An arginine at the start of a helix marks this site on an S-layer homology domain-containing protein from Paenibacillaceae. A loop leads into it, and a strip of hydrophobic side chains follows.

Target sequence: MSITRAELAMMGAKAVGATITLVTTTGFADDSEIPAWARSAIFSIKELGILKGRSHNIFAPQATATRAEAITLIMNLIQAK

Starting design, an 87-residue minibinder: SKSEVIEALLNYVLRSPPASAASIETAIATLKSLNPEDLKEIPGDKRLVEVLKESFGDEIPYLSEEDRREVEEALREFEEVIRRKEQ

Folding the sequences together gives this model.
């Protein structure tokens, strides 16, 4: 069973203890596709540099998180203090 | 907790198909920037290195030989740090 990139972002935000801050936009080109439940987590992860968007400033919240994306998040969490 | 999330992600990586090439460049850059000493703060640090080897081994066929060598060197440094910390 795969997870989505939005779910990956939620896991990352939870891991660093990011608090929920209501935001109106994430800054990604596909902001309108980002579900409300993930919006602040995706914003926080972008601002902290823990998970990047894909090409063309697209986050792709419903896309399957790839193995490399999960590995990158793991390594960034290790570096986050 | 951070440790719990890392464990969940390691399990996800082990069950997932190899990543697309589009994600590899970021993963390599992050790997090269990772301070090996930080590995001591996670559960299953030896497992992490094994997972990384498997993932890059599956995806390396489309990496340059230079990138492959750099990845292998970084992973050897991680193994050395883990080995010394566990002693």
């Amino acid at each position: 069973m795969s997870i989505t990139r939005a779910e990956l972002a939620m896991m990352g935000a939870k891991a660093v203890g990011a608090t929920i801050t209501l935001v109106t936009t994430t800054g990604f080109a596909d902001d309108s596709e980002i579900p409300a439940w993930a919006r602040s987590a995706i914003f926080s992860i972008k601002e902290l540099g823990i998970l990047k968007g894909r090409s063309h400033n697209i986050f792709a919240p419903q896309a399957t998180a790839t193995r490399a994306e999960a590995i990158t998040l793991i390594m960034n969490l290790i570096q986050a203090k | 907790s951070k440790s719990e999330v890392i464990e969940a992600l390691l399990n996800y990586v082990l069950r997932s198909p190899p990543a697309s090439a589009a994600s590899i460049e970021t993963a390599i850059a992050t790997l090269k920037s990772l301070n090996p000493e930080d590995l001591k703060e996670i559960p299953g640090d030896k497992r992490l290195v094994e997972v990384l080897k498997e993932s890059f081994g599956d995806e390396i066929p489309y990496l340059s030989e230079e990138d492959r060598r750099e990845v292998e060197e970084a992973l050897r440094e991680f193994e050395e740090v883990i080995r010394r910390k566990e002693q």

Every structure and outcome here is a computational prediction, not a measurement. Initially, the binder's first helix lies against target M11, L73, I74 and L77, while its second helix and the following loop cover target M75 and I78. Each variant is made from, and compared with, the best design so far, called the working design.

## Variant 1

Q: Binder loop residue S16 hydrogen-bonds through its backbone to target R67, S23 in helix 2 hydrogen-bonds to target T66, and E59 in helix 4 grazes target R67. What does S16A+S23A+E59Y do?

A: The modelled interface improves, and this becomes the working design. A16 keeps the backbone bond and rests against target T66 and R67, A23 loses its hydrogen bond, and Y59 makes no lasting contact. Binder L14 gains a backbone bond to target R67, and binder P17 meets target T64. The loop may sit more snugly, but no single edit can be credited.

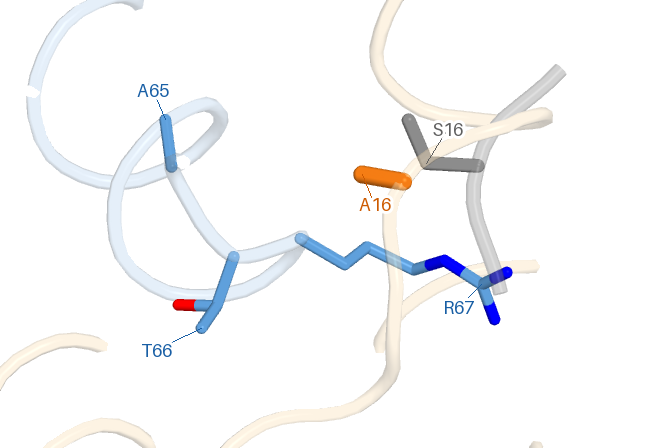
S16A beside target A65, T66 and R67, with the old side chain gray, the new one orange and target residues blue. Here and below, any dashes link polar atoms that lie close in one sampled model; the text follows the consensus of the predictions, so the two can differ.

## Variant 2

Q: In the same binder loop, A19 rests against target A68. How does A19S fare?

A: It outperforms the working design in silico and is carried forward. S19 still meets target A68 and adds hydrogen bonds to target T66 and the backbone of R67 and A68. A helix's first turn exposes backbone NH groups, which a small hydroxyl probably helps satisfy.

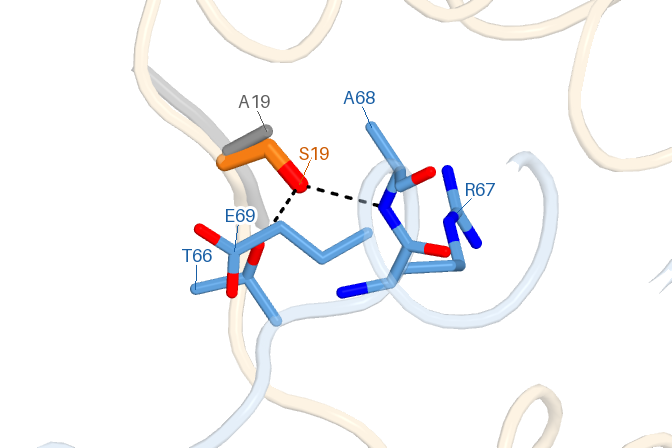
A19S with target T66, R67, A68 and E69.

## Variant 3

Q: D38 in binder helix 3 now only brushes target I78, Q79 and K81. What follows from D38S?

A: The prediction hardly moves, so D38 stays. The serine settles against target I78, and binder N35 gains a backbone bond to target Q79. The acid appears dispensable.

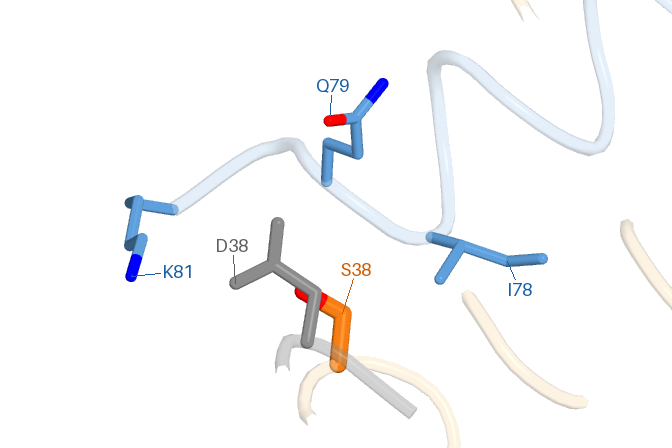
D38S near target I78, Q79 and K81.

## Variant 4

Q: Binder V5 in helix 1 contacts target M11 and A15, A23 skims target A68, E69 and T72, and D38 lies loosely by target I78. What about V5I+A23Q+D38E?

A: The predicted effect is neutral, and the edits are dropped. I5 also reaches target K14, Q23 hydrogen-bonds to target T66 and E69, and E38 grazes target I78. The contacts do not explain why these additions bring no gain.

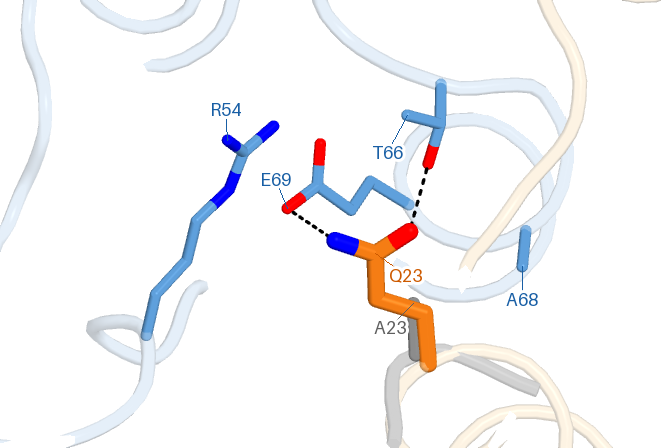
A23Q among target R54, T66, A68 and E69.

## Variant 5

Q: Binder L14 in helix 1 has no persistent partner, loop residue L34 covers target M75, I78 and Q79, and D58 in helix 4 forms a salt bridge with target R67. How does L14V+L34F+D58G compare?

A: It performs about equally in silico and is not kept. V14 brushes target R67, F34 covers the same patch as leucine, and G58 loses the salt bridge. Either that bridge matters little or the other edits offset its loss.

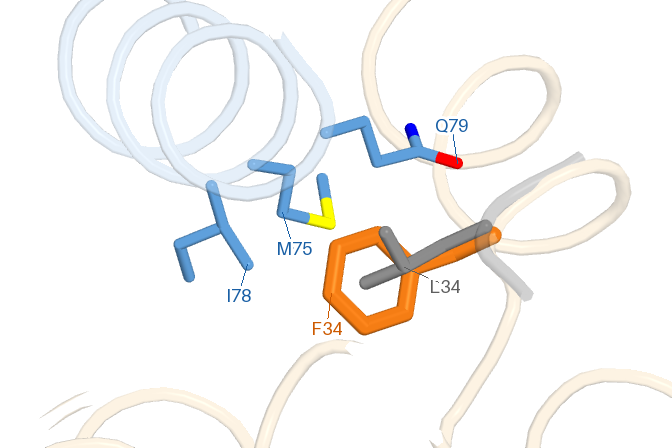
L34F against target M75, I78 and Q79.

## Variant 6

Q: Binder S19 hydrogen-bonds to target T66 and the backbone of R67 and A68. What happens with S19N?

A: The edit is expected to hurt, so serine stays. N19 touches target R67 and A68, but only the bond to the A68 backbone survives. The longer amide probably cannot match the hydroxyl's geometry, suggesting that polarity alone is insufficient.

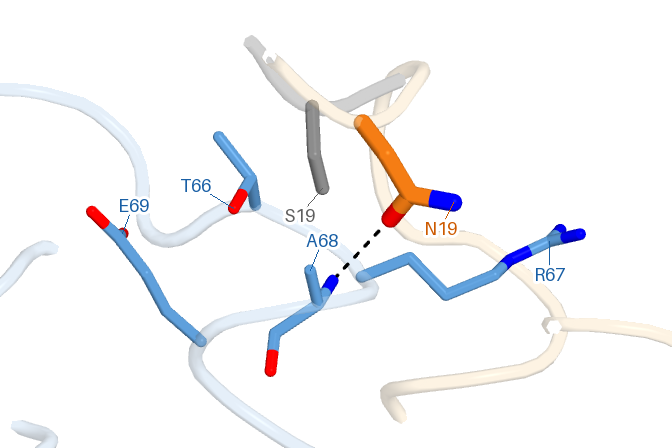
S19N with target T66, R67, A68 and E69.

## Variant 7

Q: Binder V5 sits against target M11 and A15. What does V5I do alone?

A: The modelled interface holds level, and valine remains. I5 keeps these contacts and extends to target K14. Both side chains are branched and hydrophobic, and valine seems to cover this patch adequately.

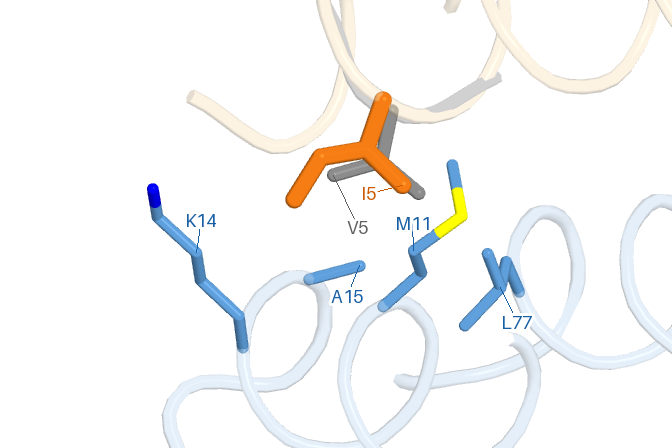
V5I beside target M11, K14, A15 and L77.

## Variant 8

Q: Y12 in binder helix 1 lies against target S2, I3, A65 and A70 and hydrogen-bonds to the A65 backbone. Binder E41 in helix 3 has no regular partner, and loop residue I42 meets target I78. What comes of Y12D+E41K+I42V?

A: The variant is predicted to destabilize the complex greatly and is discarded. D12 reaches only target M1, and binder S19 loses its bond to the target R67 backbone. K41 stays unengaged, and V42 retains target I78. Replacing a broad ring with a short acid is the likeliest cause, though that edit is not isolated.

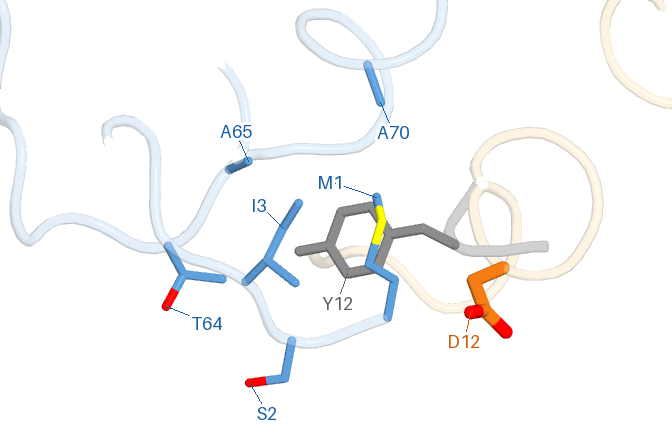
Y12D with target M1, S2, I3, T64, A65 and A70.

## Variant 9

Q: Binder E41 makes no consistent target contact. What is the effect of E41K by itself?

A: It is expected neither to help nor to hurt, and E41 stays. K41 comes near the like-charged target K81 without evident cost. This points to the other edits as the source of the previous variant's decline.

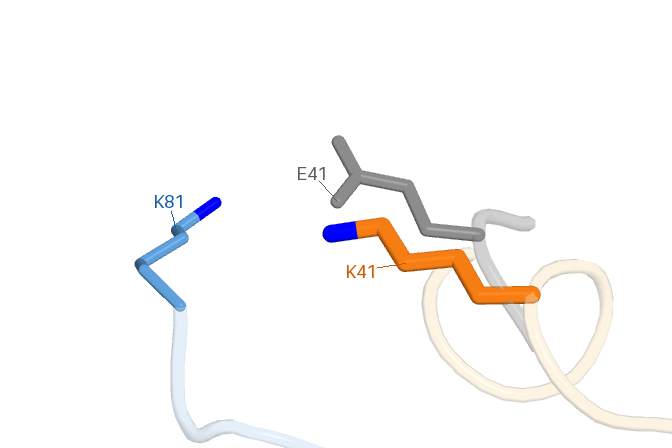
E41K near target K81.

## Variant 10

Q: Binder loop residue P17 nestles against target T64 and T66 and shares a backbone hydrogen bond with target R67. How does P17W turn out?

A: The modelled interface deteriorates sharply, so proline stays. W17 merely grazes target R67, and binder S19 loses its bond to target T66. Proline's compact, rigid ring probably holds the loop in a shape that bulky tryptophan cannot maintain.

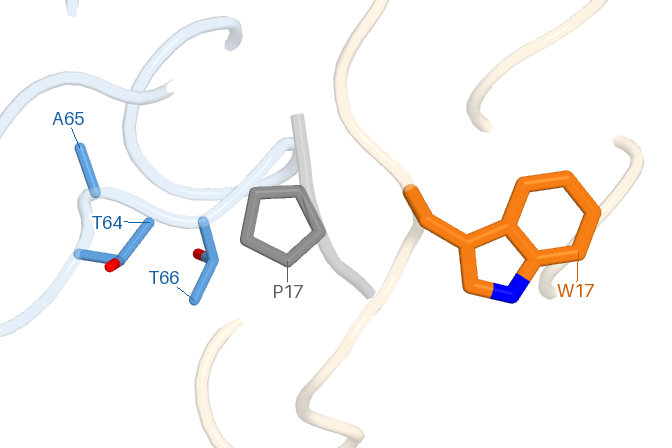
P17W beside target T64, A65 and T66.

## Variant 11

Q: T26 in binder helix 2 lightly contacts target K52 and T72. What does T26Q bring?

A: There is no clear predicted change, and the edit is set aside. Q26 leans on target K52, but contact with a flexible loop lysine may be worth little.

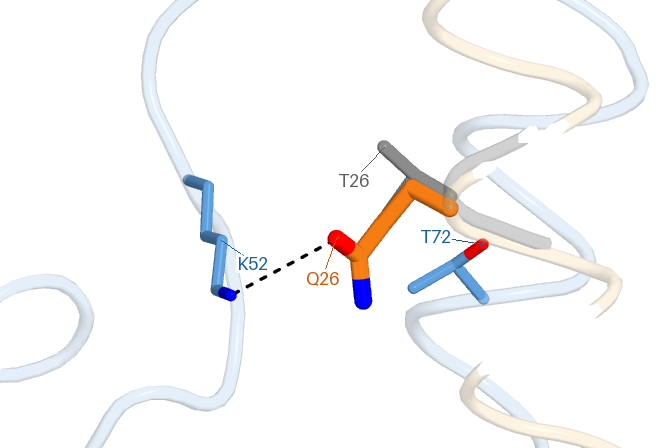
T26Q with target K52 and T72.

## Variant 12

Q: Binder D38 skims target I78, Q79 and K81, D58 pairs with target R67, and Y59 brushes target R67, A68 and I71. Where does D38A+D58E+Y59F land?

A: It roughly ties in silico, leaving the working design unchanged. A38 contacts target I78, E58 preserves the salt bridge, and F59 meets target A68. The last two edits conserve charge and aromatic character, which may explain their tolerance.

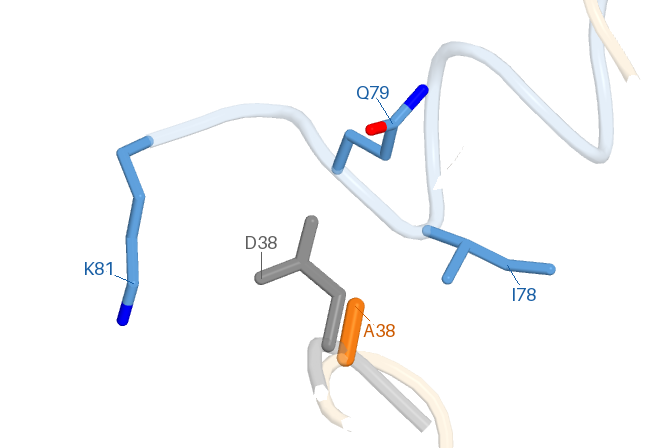
D38A near target I78, Q79 and K81.

## Variant 13

Q: L9 in binder helix 1 fits against target M11, L73 and I74, while binder R15, in the same helix, and E41 lack stable partners. What does L9I+R15F+E41D do?

A: The predicted effect is negative, and the variant is dropped. I9 keeps target L73 and I74 but trades M11 for L8 and A70, while binder Y12 loses target A70. F15 grazes target M1, and D41 remains free. Isoleucine's branching near the backbone may disturb the fit, although the other edits could contribute.

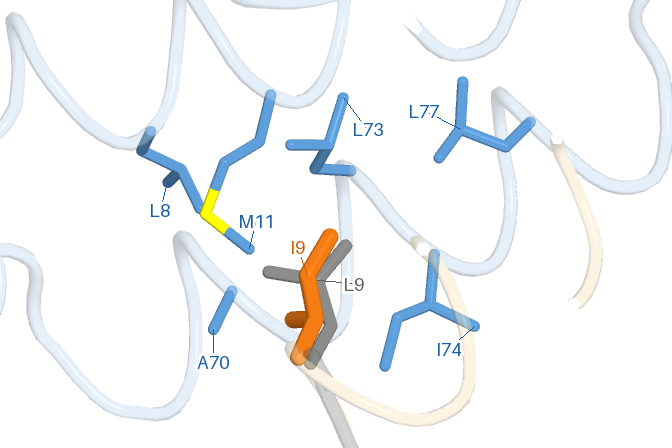
L9I among target L8, M11, A70, L73, I74 and L77.

## Variant 14

Q: Binder A23 lightly meets target A68, E69 and T72, L34 covers target M75, I78 and Q79, and D38 brushes target I78, Q79 and K81. What about A23Q+L34F+D38A?

A: The combination is predicted to stabilize the complex and becomes the working design. Q23 hydrogen-bonds to target T66 and E69, F34 covers leucine's patch, and A38 makes only faint contact. Binder A27 gains target I71, and binder N35 bonds through its backbone to target Q79. Each edit also appears in an earlier neutral variant, so the benefit may depend on combining them or shedding their earlier companions.

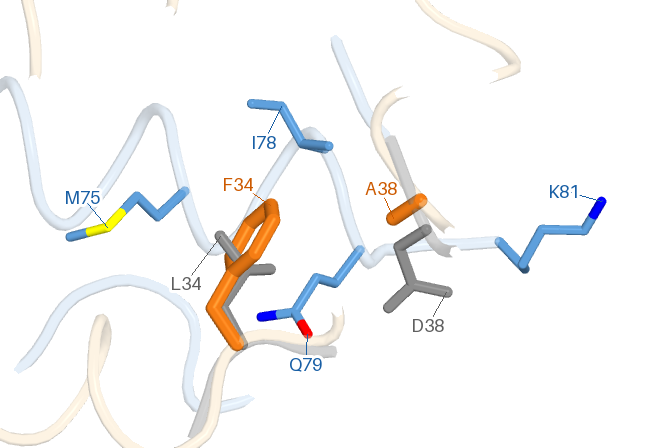
L34F and D38A with target M75, I78, Q79 and K81.

## Variant 15

Q: Binder T26 skims target K52 and T72, D58 bridges to target R67, and Y59 grazes target R67, A68 and I71. How does T26V+D58E+Y59F fare?

A: The modelled interface is about as good as before, so nothing is adopted. V26 meets target K52, E58 keeps the bridge, and F59 rests on target A68. Binder S19 loses its bond to the target R67 backbone, perhaps cancelling any gain.

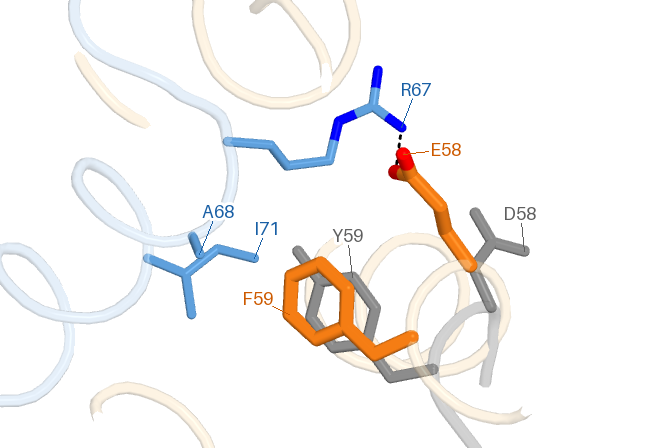
Y59F and D58E beside target R67, A68 and I71.

## Variant 16

Q: Binder A22 in helix 2 and F78 in helix 5 have no lasting target contacts, and Y59 lies loosely by target R67, A68 and I71. What results from A22E+Y59F+F78M?

A: The predicted effect is negligible, and the working design stands. E22 hydrogen-bonds to target S55, F59 contacts target A68 and I71, and M78 stays unengaged. The new hydrogen bond may simply replace one with water.

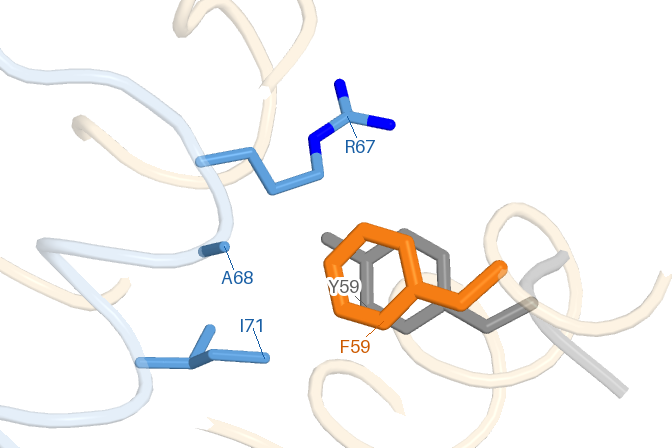
Y59F with target R67, A68 and I71.

## What the target wants

The overall best is variant 14, which carries S16A+A19S+S23Q+L34F+D38A+E59Y relative to the start. It far outperforms the starting design in silico, and its interface is predicted with confidence.

Final sequence: SKSEVIEALLNYVLRAPPSSAAQIETAIATLKSFNPEALKEIPGDKRLVEVLKESFGDYIPYLSEEDRREVEEALREFEEVIRRKEQ

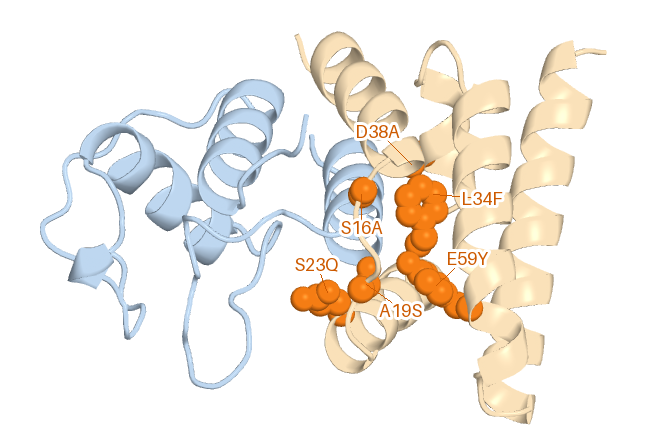
The final complex, with the target pale blue, the binder pale orange and side chains that differ from the start as orange spheres.

The predictions favor a compact binder loop fitted around target T64 to A68. Proline at 17 appears to set its shape, and serine at 19, the only individually isolated gain, bonds to the start of the target helix. In binder helix 1, they favor keeping aromatic Y12 and hydrophobic L9, though that evidence comes from combined edits.

Along target I71, M75 and I78, the best model places hydrophobic binder residues, including L31, F34, I42 and F56. Binder Q23, reaching target T66 and E69, is favored together with F34 and A38. Binder positions 5, 26, 38, 58 and 59 appear more tolerant, and extra contacts alone often bring no predicted benefit.

The predictions argue against tryptophan at binder position 17 and asparagine at 19 and, less certainly, against a short acid at 12 or isoleucine at 9.